# Reading a nanobody interface: the DUF4406 target

A tryptophan, the largest amino acid, supplies the only aromatic side chain in the site considered here. It lies in a helical part of our target, a bacterial DUF4406 domain-containing protein, and the site also takes in strand and loop residues.

Target sequence: MKVYLAGPMTGYVGHNFPAFNYAAKVLRDRGFEVINPAELVEDPTKPWEYYMRRDIPLLCECEAIALLPGWTESRGADLEDSIANALGMPEIIVSDYVAPIDQHNIHGKKEPING

The binder is a nanobody (VHH), with loops CDR1, CDR2 and CDR3 on a supporting framework.

Starting sequence: QVQLVESGGGLVQAEGSLRLSCLVSGDLFDIGLLGWYRQAPGKQREFVARINKQGTIIYADSVRGRFTISKDNSKKTLYLQMGSLQPEDTAVYYCRLNFLDPYWGQGTQVTVSS

The predicted pose of the binder on its target:
């Protein structure tokens, strides 16, 4: 099954790449073919629209969307999930594939806000 | 074009139950992502539960096992059955429909007394 991995990046330490990359490994070890957008970021200074234009076609090529914790707080992941829903794509909850002891690996840390 | 109207909030004792309702007007009920969020005083709005058009449900860890989201397509109504309520569940609860853009209700207050 080809799945698109969605979750928060903006405002997270390291753009949340560790959580994305860990989730992709877990899902690939379970036999999923995973499109992990964190692996495809070449220039993190590019605007949100640049990555959304790249990523929406990739999402549409997948059979399902896989959701990382915190996706509800991400403008990009929120939009991607709404598109997947409109297209009738099944949803995979990444935390369901991760043992309780390892859950911290998929929960990113937000950067501090002023003050 | 799309309006969401919550009801069912109020004051309840700890360990009590409430059922929230959200009536959705417009054409997006059947295809939108429907969910509940809440905002406690001094905190950011947080996710509670969501149901997609396929019926797949996601709960926040803090409410899993205590809250149940459901919908009635014929009535265009989203529900949140809240059980085993605790003072920490005190918040304004918002109904949300997401179809490319999010639509929000005005919120309903839930207060859980100890």
């Amino acid at each position: 099954m080809k799945v698109y991995l969605a979750g928060p990046m903006t405002g997270y330490v390291g753009h949340n790449f560790p959580a994305f990359n860990y989730a992709a490994k877990v899902l690939r070890d379970r036999g999923f073919e995973v499109i992990n957008p964190a692996e495809l970021v070449e220039d993190p200074t590019k605007p949100w629209e640049y990555y959304m234009r790249r990523d929406i076609p990739l999402l549409c090529e997948c059979e399902a969307i896989a959701l990382l914790p915190g996706w509800t707080e991400s403008r990009g992941a929120d939009l991607e999930d709404s598109i997947a829903n409109a297209l009738g794509m099944p949803e995979i909850i990444v935390s369901d594939y991760v043992a309780p002891i390892d859950q911290h690996n998929i929960h990113g840390k937000k950067e501090p806000i002023n003050g | 074009q799309v309006q969401l109207v919550e009801s069912g909030g109020g004051l309840v004792q700890a360990e009590g139950s409430l059922r929230l309702s959200c009536l959705v007007s417009g054409d997006l009920f059947d295809i939108g992502l429907l969910g509940w969020y809440r905002q406690a005083p001094g905190k950011q709005r947080e996710f509670v539960a969501r149901i997609n058009k396929q019926g797949t449900i996601i709960y926040a860890d803090s409410v899993r096992g205590r809250f149940t989201i459901s919908k009635d397509n014929s009535k265009k109504t989203l529900y949140l059955q809240m059980g085993s309520l605790q003072p920490e569940d005190t918040a304004v609860y918002y109904c949300r429909l997401n179809f490319l853009d999010p639509y929000w209700g005005q919120g309903t207050q839930v207060t859980v007394s100890s």

Residues are numbered sequentially along each chain, without an antibody numbering scheme. All structures and effects come from computation, and none from experiment. Each trial makes substitutions in the baseline, meaning the best design so far. The first baseline is the starting nanobody, which the model cannot place on the target with confidence.

## Trial 1: K53→N

K53→N, in CDR2, has a neutral predicted effect. A long, positively charged side chain becomes a short amide, but neither design has a reliable placement, so there are no contacts to compare. The baseline keeps K53.

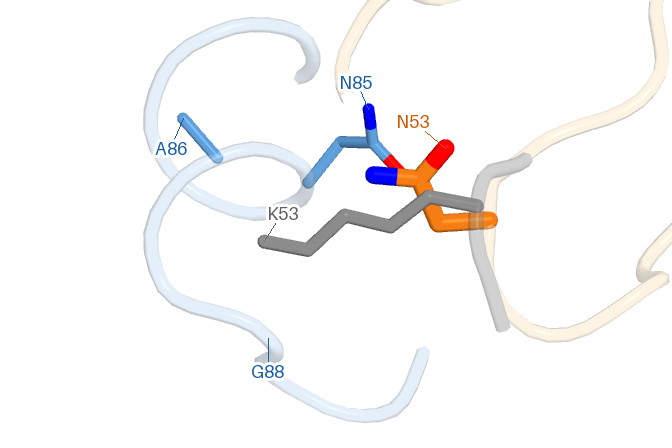
K53→N near target N85, A86 and G88, with the old side chain in gray, the new one in orange and target residues in blue. Each close-up shows one of several predicted models, with close polar atoms joined by dashes; the description keeps to bonds found in a majority of the models.

## Trial 2: G32→S

G32→S, in CDR1, is expected to help. The nanobody now takes up a defined position, with S32 just grazing the target's N85. So faint a contact hardly explains the gain. Serine restricts the backbone more than glycine does, and may steady the loop. S32 enters the baseline.

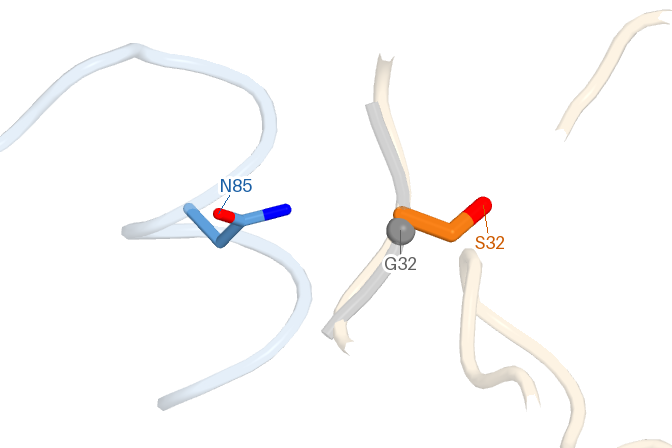
G32→S beside target N85.

## Trial 3: K53→Y and F99→L

Combining K53→Y in CDR2 with F99→L in CDR3 has a strongly negative predicted effect. In the baseline, K53 rests against target N85, hydrogen-bonds to it through its own backbone, and also bonds to the backbone of target A86. The binder's F99 lies against A86 too. The variant has no dependable placement. A rigid tyrosine may fit poorly, or leucine may fall short of A86, but we cannot separate the two. Both are discarded.

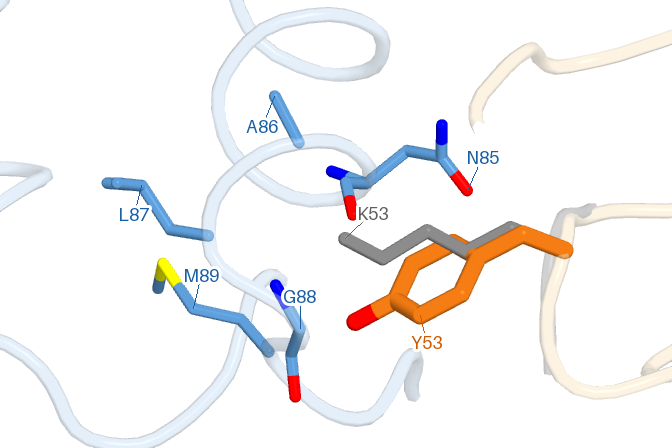
K53→Y laid onto the earlier design's pose, with target N85, A86, L87, G88 and M89.

## Trial 4: I31→Y and R50→N

I31→Y in CDR1 and R50→N in CDR2 are together expected to hurt badly. The backbone of I31 hydrogen-bonds to target N85, while R50 lies against target W71 and forms salt bridges with D81 and E91. After the substitutions, the model loses confidence in the complex. Asparagine has neither the charge nor the reach of arginine, making it a plausible culprit, though the bulky tyrosine could contribute. The baseline stands.

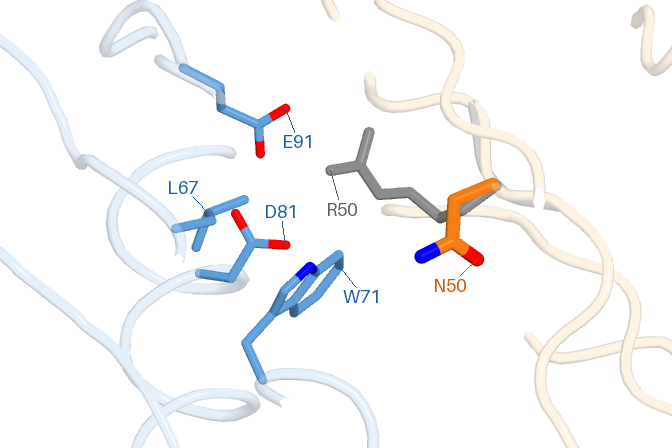
R50→N laid onto the earlier design's pose, with target L67, W71, D81 and E91.

## Trial 5: L100→K

For L100→K, in CDR3, the predicted effect is sharply negative. Leucine only brushes target L79, S82 and I83, yet with lysine no convincing binding arrangement remains. The patch is largely nonpolar, so a charge may be costly there even though the original contact is light. L100 stays.

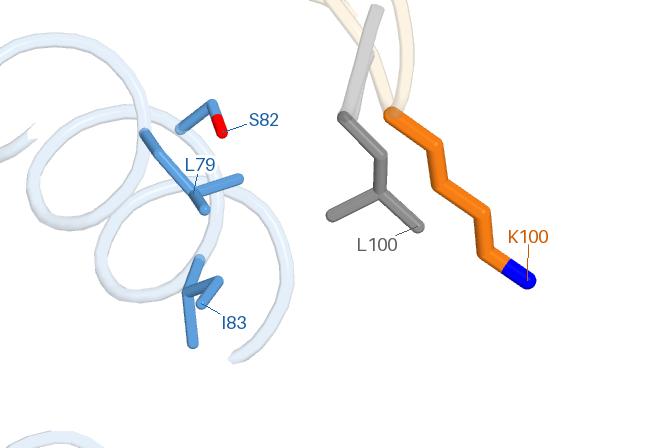
L100→K laid onto the earlier design's pose, with target L79, S82 and I83.

## Trial 6: I31→G and L100→M

The pair I31→G and L100→M is expected to hurt severely. The complex becomes uncertain, and with it both the backbone bond from I31 to target N85 and the light contacts of L100. Glycine can still make backbone bonds but may loosen CDR1, and methionine is more flexible than leucine. Either could be responsible, and neither is kept.

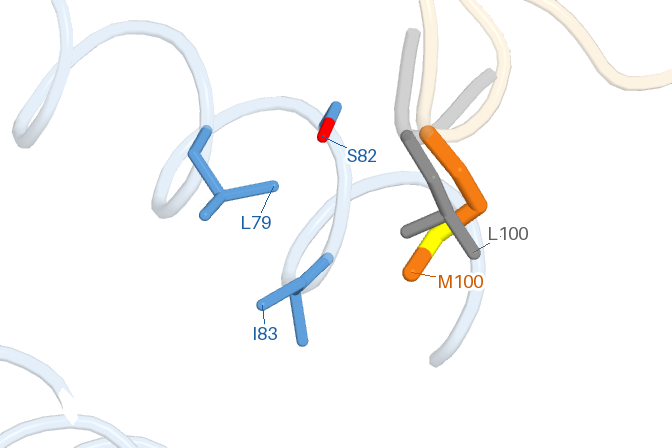
L100→M with target L79, S82 and I83.

## Trial 7: R96→K

R96→K, in CDR3, is expected to make little difference. Lysine retains the salt bridge that arginine makes with target D78, although elsewhere the binder's Q54 stops resting on target G88. We can infer that either positive side chain serves here. With nothing gained, R96 remains.

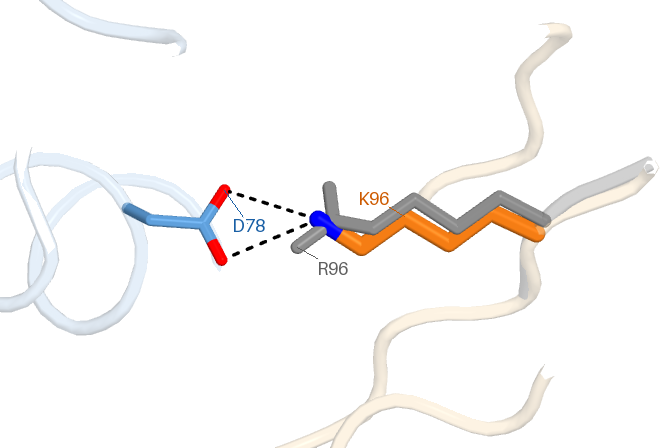
R96→K beside target D78.

## Trial 8: L33→I

The predicted effect of L33→I, in CDR1, is positive. Leucine sits against target D81, S82 and N85, whereas isoleucine keeps only D81 and N85. The binder's F99 also loses its contact with target A86. These losses do not explain an improvement, though isoleucine, which branches closer to the backbone, may suit the local shape better. I33 is carried forward.

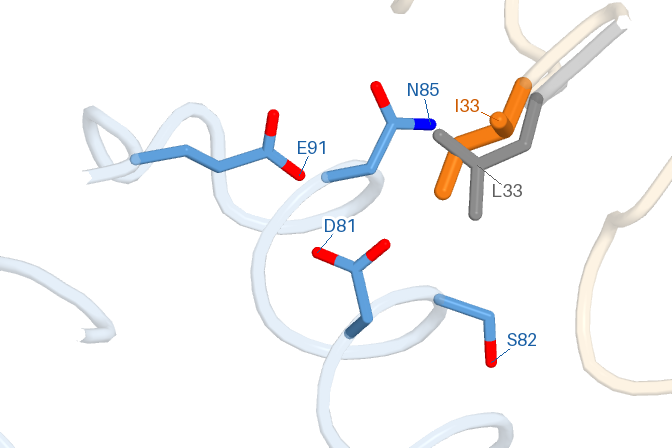
L33→I with target D81, S82, N85 and E91.

## Trial 9: I33→F

I33→F is expected to hurt greatly. Isoleucine fits against target D81 and N85, but the phenylalanine variant cannot be positioned reliably. Both side chains are hydrophobic, so size and shape are the likely issue: a broad ring may not fit against this helix. The baseline retains I33.

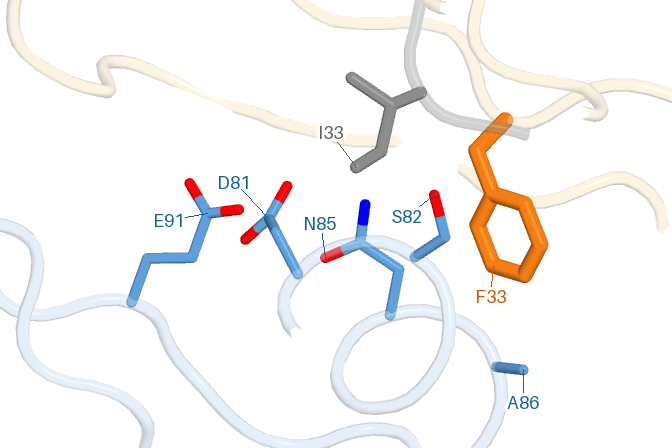
I33→F with target D81, S82, N85, A86 and E91.

## Trial 10: D30→E and I33→N

Making D30→E and I33→N together in CDR1 has a large negative predicted effect. D30 has no persistent contact with the target, while I33 lies against target D81 and N85. The variant loses its defined placement. Suspicion falls on the polar asparagine replacing a nonpolar packing residue, but the trial does not isolate it. Both substitutions are dropped.

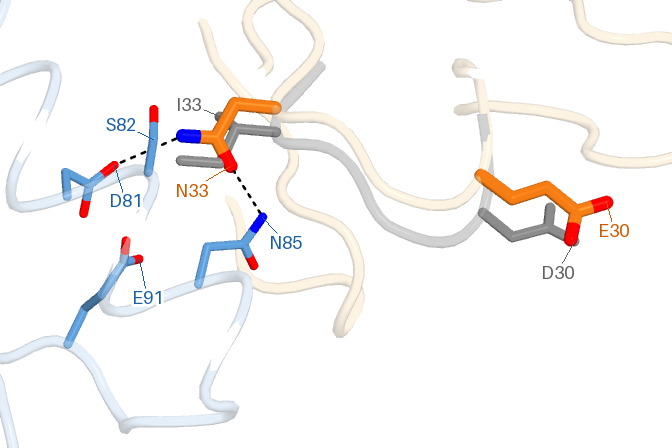
I33→N and D30→E with target D81, S82, N85 and E91.

## Trial 11: L100→I

With L100→I, the predicted effect is negligible. In this baseline leucine nestles against target I83, and isoleucine does the same. Unlike lysine, it preserves both size and nonpolar character, which probably explains the tolerance. L100 is retained.

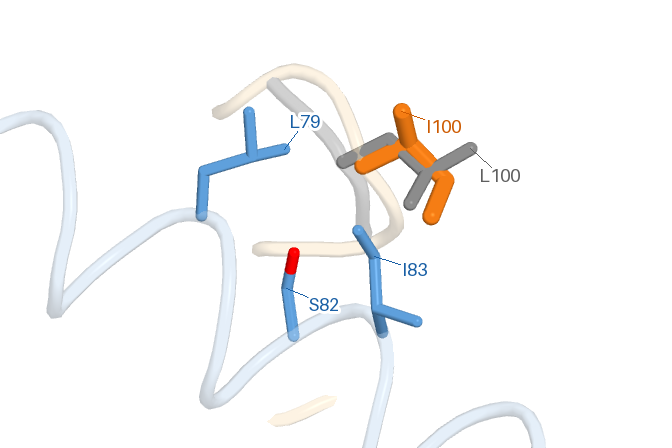
L100→I with target L79, S82 and I83.

## Trial 12: K53→H

K53→H is expected to hurt. Lysine packs against target N85, bonds to it through its own backbone, and hydrogen-bonds to the backbones of both N85 and A86. Histidine preserves the N85 interactions and adds a bond to that side chain, but loses the bond to A86. In this docked setting, lysine's length and charge may better suit the backbone carbonyls at the end of the helix. K53 stays.

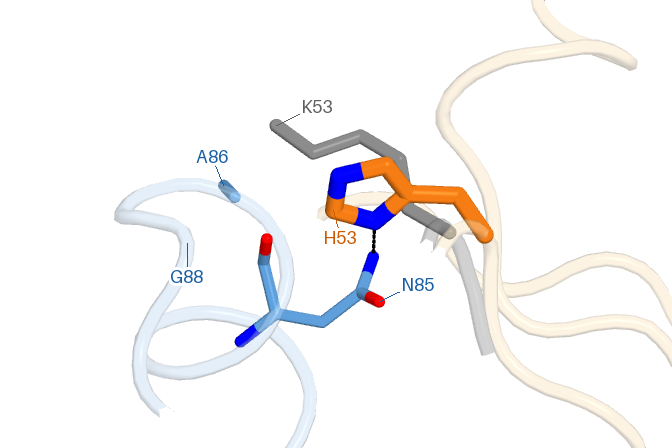
K53→H with target N85, A86 and G88.

## Trial 13: N52→L

The CDR2 substitution N52→L has a strongly negative predicted effect. Asparagine hydrogen-bonds to target E91, and with leucine the model finds no trustworthy complex. The side chains are similar in size, but leucine cannot donate that bond and would put a greasy group beside a carboxylate. This suggests that the position needs polarity, and N52 is kept.

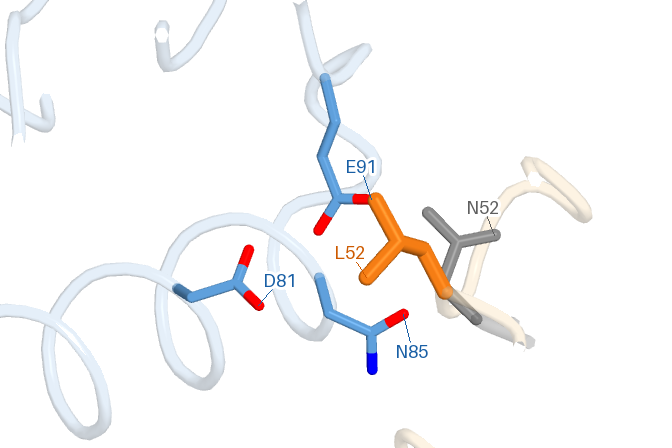
N52→L laid onto the earlier design's pose, with target D81, N85 and E91.

## Trial 14: T56→H and N98→R

Together, T56→H in CDR2 and N98→R in CDR3 are expected to help. Threonine scarcely reaches target E91, whereas histidine lies against it and forms a hydrogen bond. Asparagine's hydrogen bond to target D78 gives way to a salt bridge from arginine, which also packs against D78 and S82. Elsewhere, the binder's I33 gains contact with S82, its K53 settles against A86, and its F99 backbone bonds to S82.

Both new side chains offer longer reach toward acidic partners, but this trial cannot divide the credit. Both join the baseline.

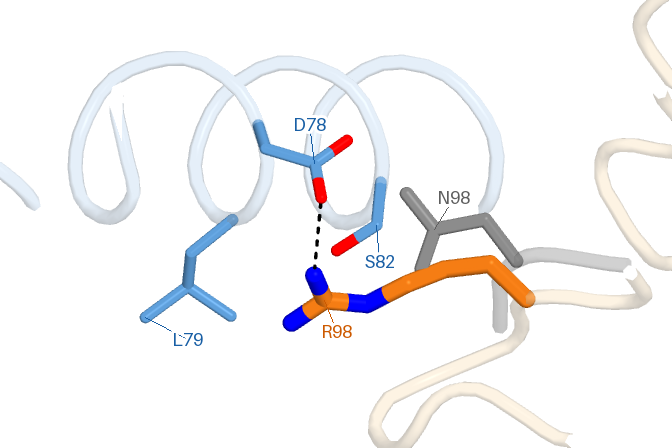
N98→R with target D78, L79 and S82.

## Trial 15: L100→F

L100→F is expected to leave binding about the same. Leucine now only skims target L79, and phenylalanine makes no lasting target contact. The backbone bond from binder F99 to target S82 also disappears, without evident cost. Position 100 seems peripheral in this baseline, with room for a larger nonpolar residue. It remains leucine.

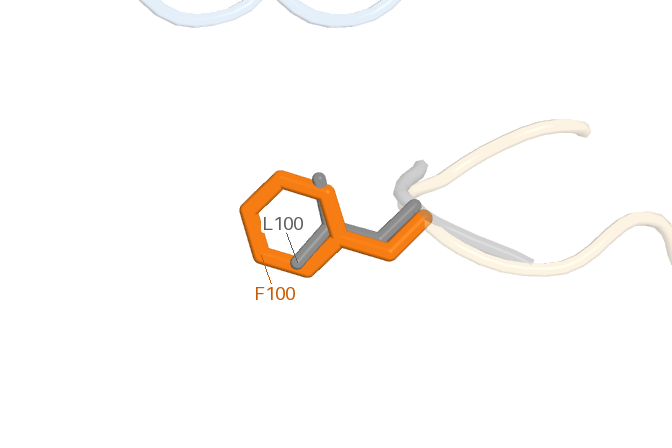
L100→F, with no target residue close enough to be drawn.

## Trial 16: S32→G

S32→G has a positive predicted effect. Either residue just grazes target N85. The contact changes lie in CDR3, where F99 regains its packing against target A86 and gives up its backbone bond to S82. Glycine returns to the baseline.

Notice that this reverses trial 2, and both directions improve on their own baseline. Positions 33, 56 and 98 have changed in between, so any steadying by serine may no longer be needed. The value of a substitution depends on the surrounding sequence.

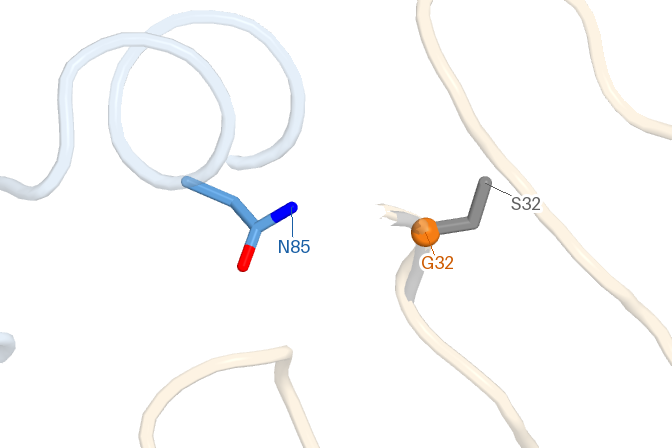
S32→G beside target N85.

## Trial 17: G32→Y

G32→Y is expected to hurt considerably. Glycine's faint contact with target N85 is lost, and tyrosine finds no stable partner. In addition, binder I33 comes away from target D81, and binder F99 from target A86. Since glycine and serine have each worked here, the large ring probably disturbs neighbouring packing. G32 remains.

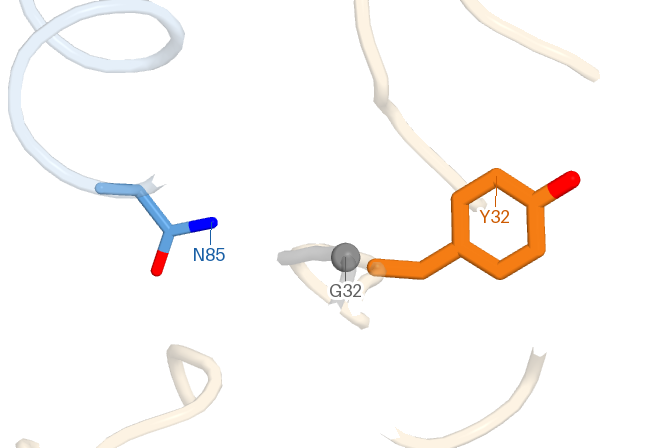
G32→Y beside target N85.

## Trial 18: H56→T

For H56→T, the predicted effect is negative. Histidine hydrogen-bonds to target E91 and lies against both E91 and I93, while the shorter threonine only brushes E91. Because R98 is present in both designs, this isolates a contribution from H56, probably through its reach and bonding. It does not tell us what R98 adds alone. H56 is kept.

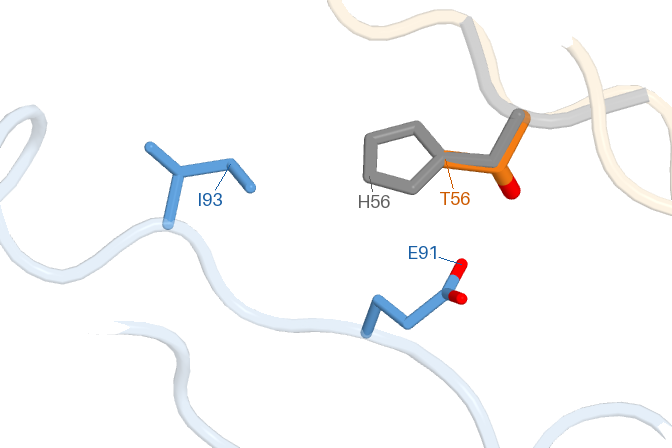
H56→T with target E91 and I93.

## The resulting design

The overall best is the design from trial 16, which differs from the start by L33→I, T56→H and N98→R.

Final sequence: QVQLVESGGGLVQAEGSLRLSCLVSGDLFDIGILGWYRQAPGKQREFVARINKQGHIIYADSVRGRFTISKDNSKKTLYLQMGSLQPEDTAVYYCRLRFLDPYWGQGTQVTVSS

Its predicted binding is far better than that of the starting nanobody, although confidence in the modelled interface is only moderate.

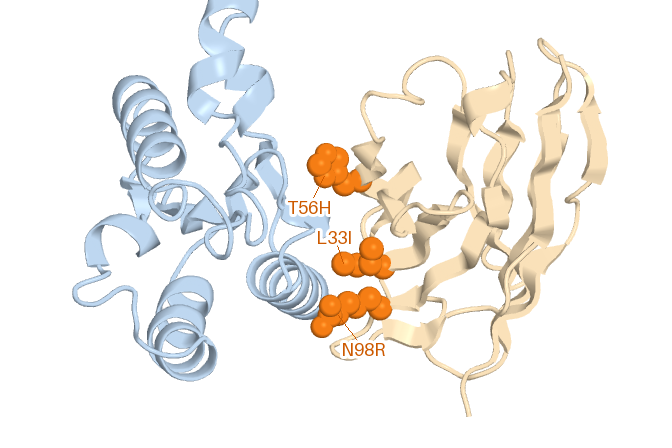
The whole final complex, with the target in pale blue, the binder in pale orange and the side chains that differ from the start as orange spheres.

## What this target wants from a binder

The predictions favor positive charges and hydrogen-bond donors facing the target's acidic residues. Binder R50 bridges target D81 and E91, and binder N52 and H56 also bond to E91. Target D78 pairs with binder R96 and R98, and lysine does about as well at 96. The evidence for N52 and H56 comes from single substitutions, whereas positions 50 and 98 change only in pairs.

Around target N85 and A86, the predictions favor a close fit: a long lysine at binder position 53, a compact isoleucine at 33, and a small residue at 32, preferably glycine in the final context. The binder's I31 adds a backbone bond to N85, and its F99 covers A86. Further binder contacts, untested by substitution, come from F47 on target T72, Q54 on target G88, and I58 on target W71 and I93.

The predictions argue against large rings at binder positions 32 and 33, histidine at 53, leucine at 52 and threonine at 56. Position 100 accepts leucine, isoleucine or phenylalanine in the backgrounds tried, but lysine is best avoided there.